Binder mutations against a Hahella DUF4426 domain-containing protein

Target sequence: MTRSLCFLLLTFIVRSALAETTGIPASVSQVQTKIVNGQVVRIVQHNMEINPIIQFEILSRPDFEPLQTLTVGELPYRVETLSLRDSSGAFVEKVIVGDTHISIVFEYFFIEGQSALFECQLPVSGKHFGSFQCSKE

Starting binder sequence: MKKGEIIEKPYKKLEENGIVYYHDFYFLVKGKLRTFRFEFDNEEFYLGNLPKVKNLKESIKEELKKQ

Modelled complex:
Amino acid sequence: MTRSLCFLLLTFIVRSALAETTGIPASVSQVQTKIVNGQVVRIVQHNMEINPIIQFEILSRPDFEPLQTLTVGELPYRVETLSLRDSSGAFVEKVIVGDTHISIVFEYFFIEGQSALFECQLPVSGKHFGSFQCSKE
Amino acid sequence: MKKGEIIEKPYKKLEENGIVYYHDFYFLVKGKLRTFRFEFDNEEFYLGNLPKVKNLKESIKEELKKQ
């Protein structure tokens, strides 16, 4: 490639990069904004068939930009972790916003064919998420 | 709904803990219905996050161009 072509590509790349840095990915299915322990928290649920994750963000005020982002693709349970991507299916059944934490109930389908409900909790303290913890119901 | 169409539905609804602001998008990708929902507990959150709602709309437009 010539240096003149690289210069033109840099011009176009800058415009494309600005557009890309501001987008929410198309795999998202639901976004909720809540107050938890005095923090503005954005909960980003993805379409589990496209991208089996859930994301949590602590947002600044007044511009609502992420201060911390946590992406969950696995459920820590006992001494193991259960991958949402490796399941036969995983669904967010319920999101419960408490005073100092967020509770999420997942329905997890094992490869073997059985399912279970997992209640997970995400504490919020100051401008940080605490440890994501799950227990089987 | 037509290929390439984006249906955008902002609305508010009285819920158990007050008025909640919704902003829904509906569109087709390869014949399958896709939906996105923003949910904001109050007007401040909704108005403050309007740039993110616009960014999602742009992401949907980019996805539709891939068809």

All structures and outcomes here are a model's predictions, plausible but untested by experiment.

Mutant 1. Q: Do the binder mutations F38L and F40L impair binding? A: Yes, predicted binding is impaired. In the binder's third strand, Phe38 rests against target Ile24 and Val31, and Phe40 against target Thr33. With two leucines, the model finds no reliable placement. They may fill the space less well, though the blame cannot be divided between them.

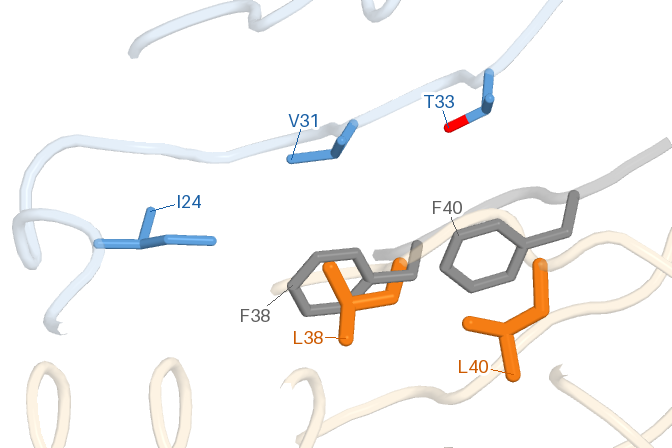
F38L and F40L, with old side chains in gray, new ones in orange, and target Ile24, Val31 and Thr33 in blue. In every panel, a dashed line is a polar contact in that particular model; a bond that most other predictions lack is treated as absent in the text.

Mutant 2. Q: Should we prioritize N49Y when choosing binders to make? A: No, predicted binding falls. Asn49, on the binder's helix, hydrogen-bonds to target Arg42 and lies against Phe64. The mutant has no dependable bound structure, perhaps because tyrosine is too bulky for this spot.

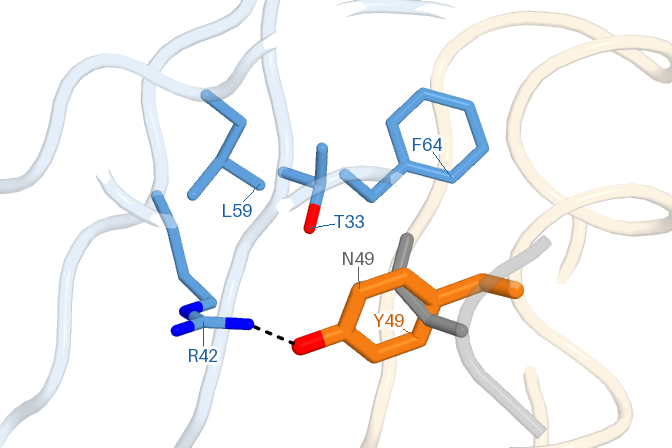
N49Y beside target Thr33, Arg42, Leu59 and Phe64.

Mutant 3. Q: Are R37D and S59G tolerated without loss of affinity? A: No, modelled affinity drops. Binder Arg37 pairs its backbone with target Ser29 and Val31, while binder Ser59 hydrogen-bonds to the backbone of target Ile24. The mutant's contacts are uncertain. Aspartate generally suits strands poorly and glycine loosens helices, so either could be responsible.

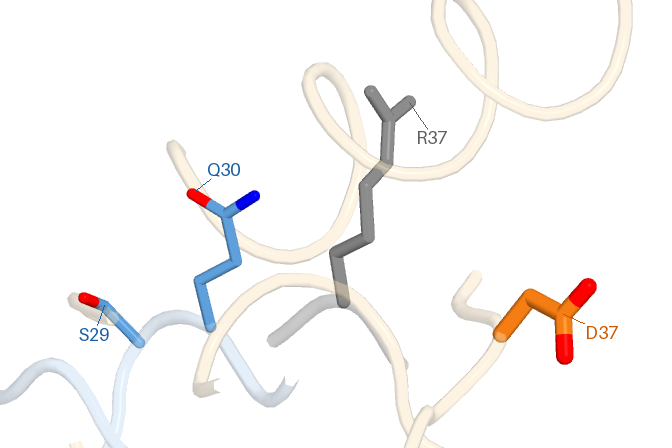
R37D beside target Ser29 and Gln30.

Mutant 4. Q: Is binding impaired by E39T with F45G? A: Yes, it is expected to weaken. Binder Glu39 pairs with the target's strand and forms a salt bridge to its Lys34. Binder Phe45 reaches from the helix to target Thr33, Lys34, Ile35, Val40 and Phe64. No convincing complex emerges. Glycine would leave that largely hydrophobic patch uncovered, and threonine cannot supply the charge.

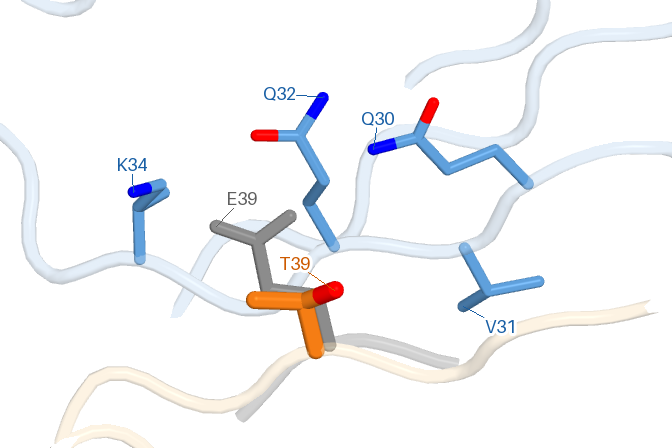
E39T beside target Val31, Gln32 and Lys34.

Mutant 5. Q: Does G48A with K52L deserve priority? A: No, computed binding falls. On the binder's helix, Gly48 only grazes target Asp63 and Phe64, and Lys52 lies against the similarly charged target Arg42. Removing that repulsion sounds helpful, yet the mutant cannot be placed reliably. The added methyl at position 48 might crowd the target, but the contacts do not settle it.

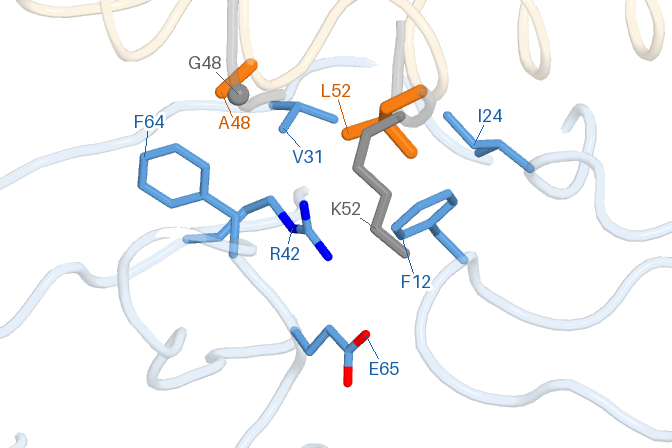
G48A and K52L near target Ile24, Arg42 and Phe64.

Mutant 6. Q: Can the binder take F36I and F40R without losing affinity? A: No, predicted affinity declines. Binder Phe36 covers target Ala26 and Val28, and binder Phe40 meets target Thr33. The mutant's position is unresolved. A branched side chain at 36 or a charge at 40 may fit poorly where these rings sit.

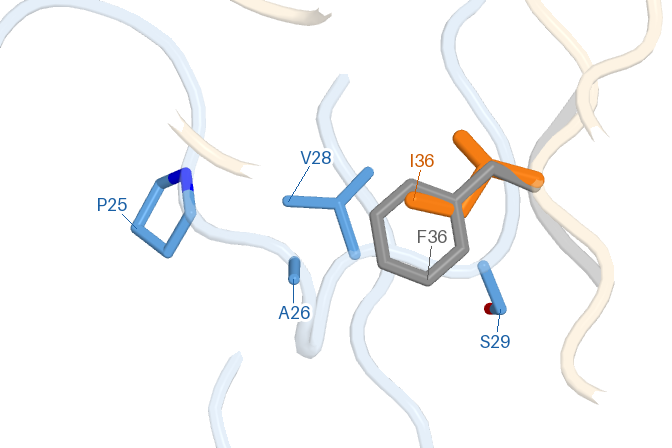
F36I beside target Pro25, Ala26 and Val28.

Mutant 7. Q: Is binding impaired by F36M? A: Not at all; predicted binding is greatly enhanced. Binder Met36 touches the same target loop residues as the phenylalanine, Ala26 and Val28. Since the partners are unchanged, the gain plausibly comes from a flexible, unbranched chain fitting the loop better than a rigid ring. This mutant becomes the parent.

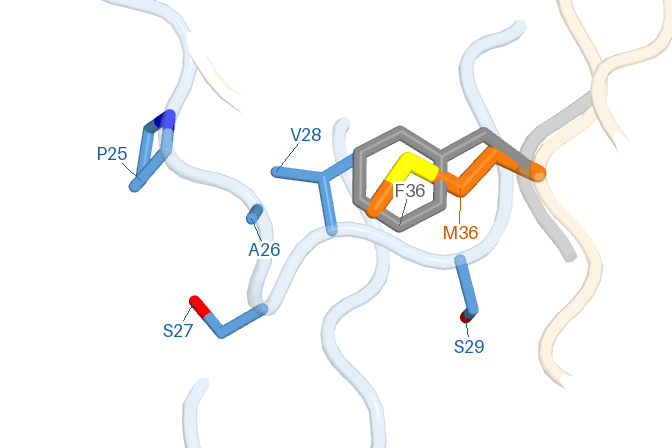
F36M beside target Ala26, Ser27 and Val28.

Mutant 8. Q: Should we prioritize F45E with K52E? A: No, modelled binding falls sharply. Binder Phe45 contacts target Thr33, Ile35, Val40 and Phe64, while binder Lys52 contacts target Ile24 and Arg42. The mutant has no trustworthy placement. Glutamate at 52 could attract the arginine, but burying a charge at 45 probably costs much more.

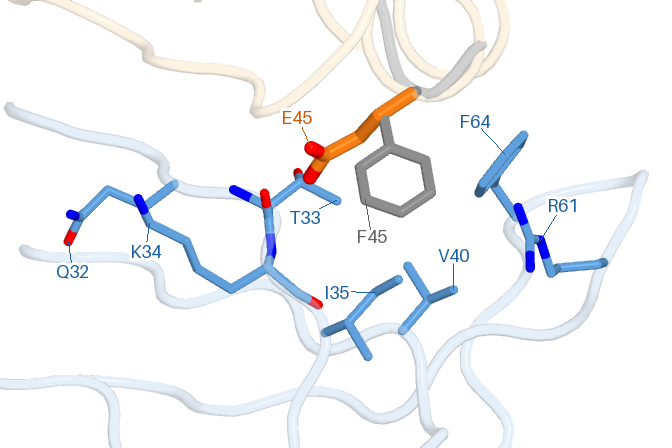
F45E near target Thr33, Ile35, Val40 and Phe64.

Mutant 9. Q: Are R37A and N49Q tolerated without loss of affinity? A: Yes, and predicted affinity even improves greatly. Binder Ala37 keeps the backbone bonds to target Ser29 and Val31, which need no long side chain. Binder Gln49 retains asparagine's contacts with target Arg42 and Phe64 and adds a hydrogen bond to Thr33, probably through its longer reach. Elsewhere, binder Leu56 gains target Pro25, while binder Phe38, Glu39 and Phe40 lose target Ile24, Gln30 and Thr33, respectively. Neither mutation can take sole credit, and both enter the parent.

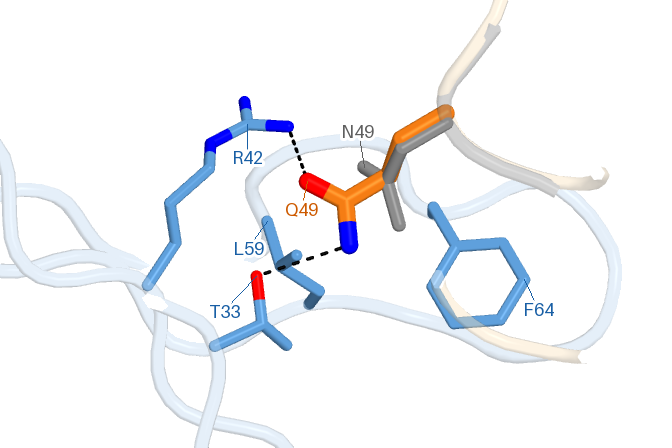
N49Q beside target Thr33, Arg42 and Phe64.

Mutant 10. Q: Is binding impaired by K52L with L56G? A: No, computed binding is enhanced. Binder Leu52 lies against target Ile24 and Arg42 without lysine's repulsion. Binder Gly56 gives up leucine's contacts with target Pro25 and Val28 and only brushes Ile24. That isoleucine now also meets binder Met36 and Phe38, and its backbone bonds to binder Asn55, although Met36 leaves target Val28. Because K52L fares worse alongside G48A, the accompanying mutation seems to matter; here glycine may give the target's loop room to settle. Both mutations join the parent.

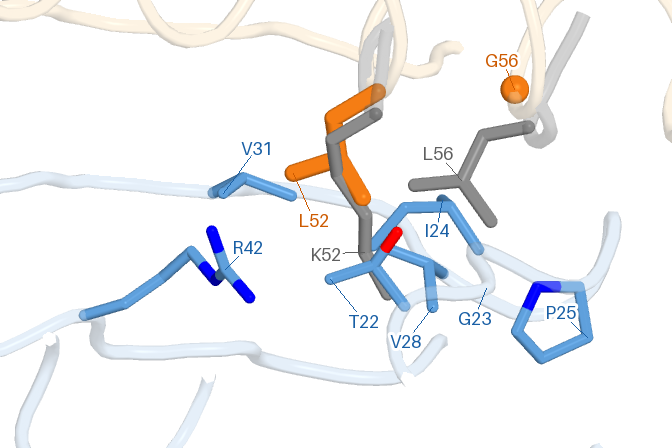
K52L and L56G near target Ile24, Pro25, Val28 and Arg42.

Mutant 11. Q: Is M36Q with F38H one to prioritize? A: No, predicted binding falls steeply. Binder Met36 touches target Ile24 and Ala26, and binder Phe38 touches target Ile24 and Val31. The model cannot settle on a complex, likely because polar replacements are a poor match for these nonpolar partners.

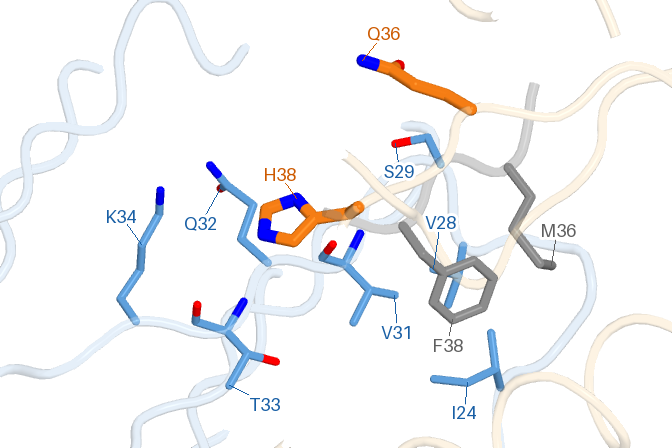
M36Q and F38H near target Ile24, Val28 and Val31.

Mutant 12. Q: Are F45I and Q49R tolerated? A: No, expected affinity is far lower. In the parent, Phe45 covers the patch around target Ile35 and Val40, and Gln49 bonds to target Thr33 and Arg42. No reliable arrangement remains. Isoleucine may underfill the patch, and the new arginine may repel the target's own.

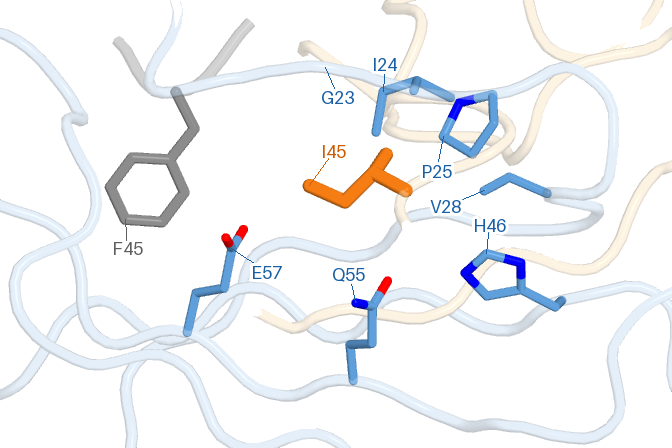
F45I, drawn with target Ile24, Pro25, Val28 and His46.

Mutant 13. Q: Is binding impaired by M36L? A: Yes, severely, the model predicts. Binder Met36 contacts target Ile24 and Ala26, whereas Leu36 finds no lasting partner. The binder shifts, its Asn55 losing the bond to target Ile24 and its Ser59 leaving target Pro25. Hydrophobicity alone seems insufficient here, and methionine's slender shape probably matters.

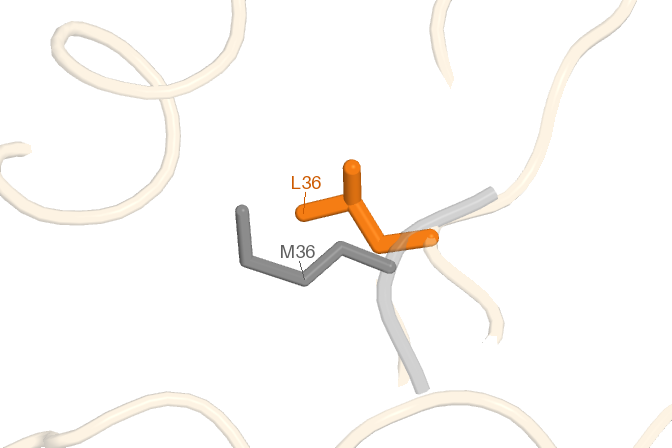
M36L on the binder, in close-up.

Mutant 14. Q: Should F38L with E39M be high on our list? A: No, computed binding drops heavily. Binder Phe38 covers target Ile24 and Val31, and binder Glu39 lies along target Gln32 and pairs its charge with Lys34. The mutant's placement is uncertain. Lost ring packing and lost charge could both contribute, echoing mutants 1 and 4, but neither is tested alone.

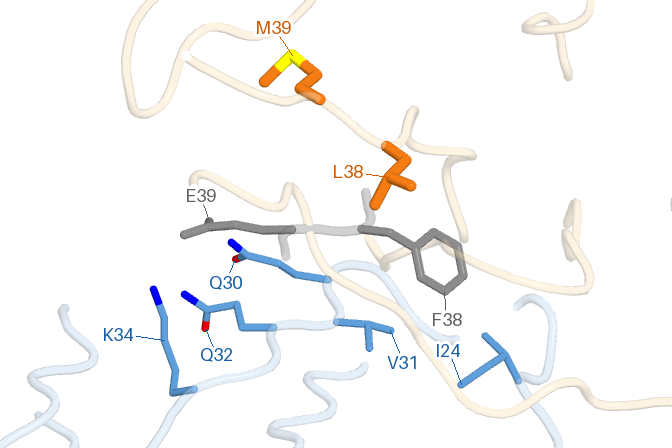
F38L and E39M near target Ile24, Val31, Gln32 and Lys34.

Mutant 15. Q: Are F27Y and E63V tolerated without loss of affinity? A: Yes, with predicted affinity about unchanged. In the binder's second strand, Phe27 scarcely reaches target Ala26, while Tyr27 hydrogen-bonds to its backbone. Binder Val63 touches that alanine as glutamate does. Binder Asp41 gains a backbone bond to target Thr33, but binder Arg34 and Asn55 lose bonds to the target's loop, so the changes may cancel. The parent stays.

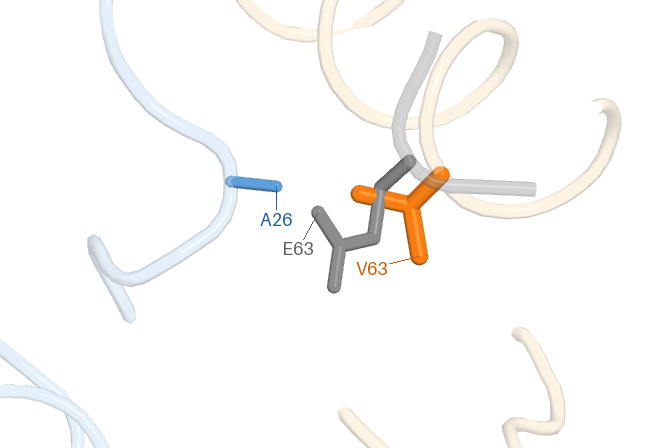
E63V beside target Ala26.

Mutant 16. Q: Is binding impaired by E16P with A37K? A: No, modelled binding is preserved. Binder loop position 16 has no persistent target contact with either residue. Binder Lys37 makes the same backbone bonds as alanine to target Ser29 and Val31, suggesting that its side chain adds little. Neither mutation is carried forward.

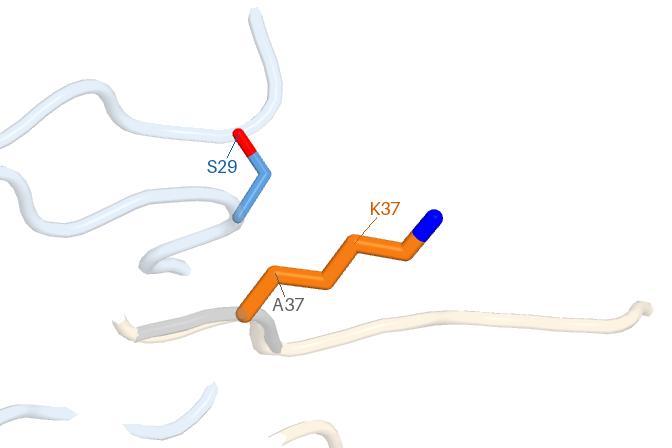
A37K beside target Ser29.

Mutant 17. Q: Should we prioritize E39N with D41E? A: No, predicted binding is far weaker. Binder Glu39 and Asp41, in the adjoining loop, both form salt bridges with target Lys34. The mutant yields no dependable complex. Asparagine removes a charge, and the longer glutamate may misplace the remaining one.

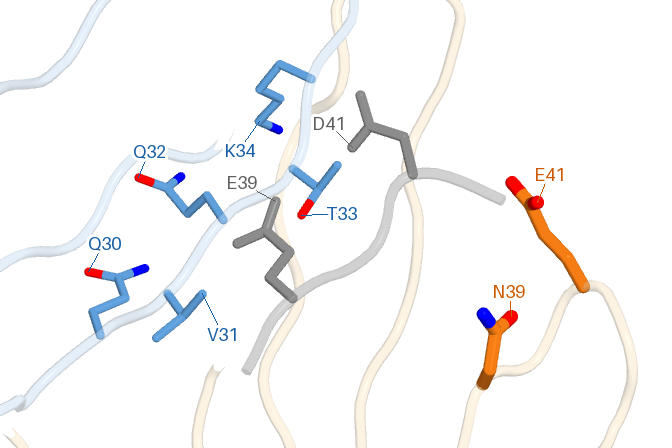
E39N and D41E near target Gln32, Thr33 and Lys34.

Mutant 18. Q: Is Q49H tolerated without loss of affinity? A: Yes, expected affinity is about the same. Like glutamine, binder His49 hydrogen-bonds to target Thr33 and Arg42 and touches Phe64, so it appears to do the same job. Extra packing against Thr33 brings no clear benefit, and the parent is retained.

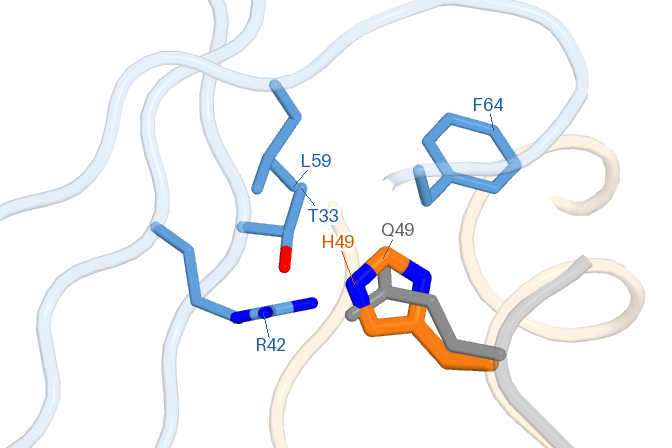
Q49H beside target Thr33, Arg42 and Phe64.

The best design overall is mutant 10, which carries F36M, R37A, N49Q, K52L and L56G and is predicted to bind far better than the start.

Its sequence: MKKGEIIEKPYKKLEENGIVYYHDFYFLVKGKLRTMAFEFDNEEFYLGQLPLVKNGKESIKEELKKQ

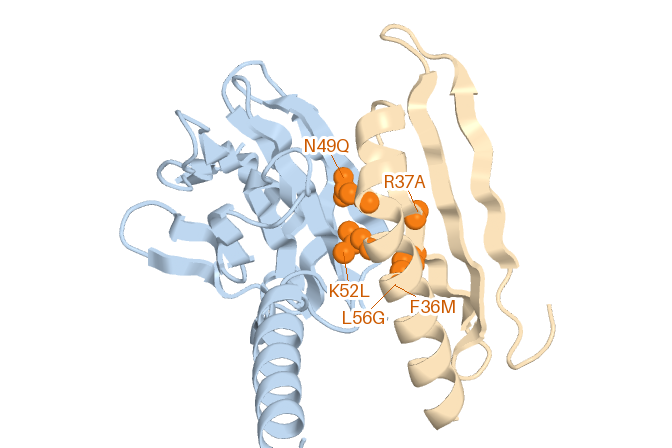
The final complex, with the target in pale blue, the binder in pale orange and side chains that differ from the start as orange spheres.

What, then, does this target want? The predictions favor a binder strand whose positions 37 and 39 pair through the backbone with target Ser29, Val31 and Thr33. Alanine or lysine serves at 37. Beside target Ile24, they favor binder Met36, the best-isolated preference, together with Phe38. Opposite target Lys34, they favor the acidic binder residues Glu39 and Asp41.

On the binder's helix, they favor Phe45 over the hydrophobic patch, glutamine or histidine at 49 to bridge target Thr33 and Arg42, and uncharged Leu52 combined with Gly56. They disfavor leucine at 36 and tyrosine at 49. Less certainly, since the evidence comes from paired mutations, they argue against replacing the binder's rings at 38, 40 and 45 or removing its charge at 39.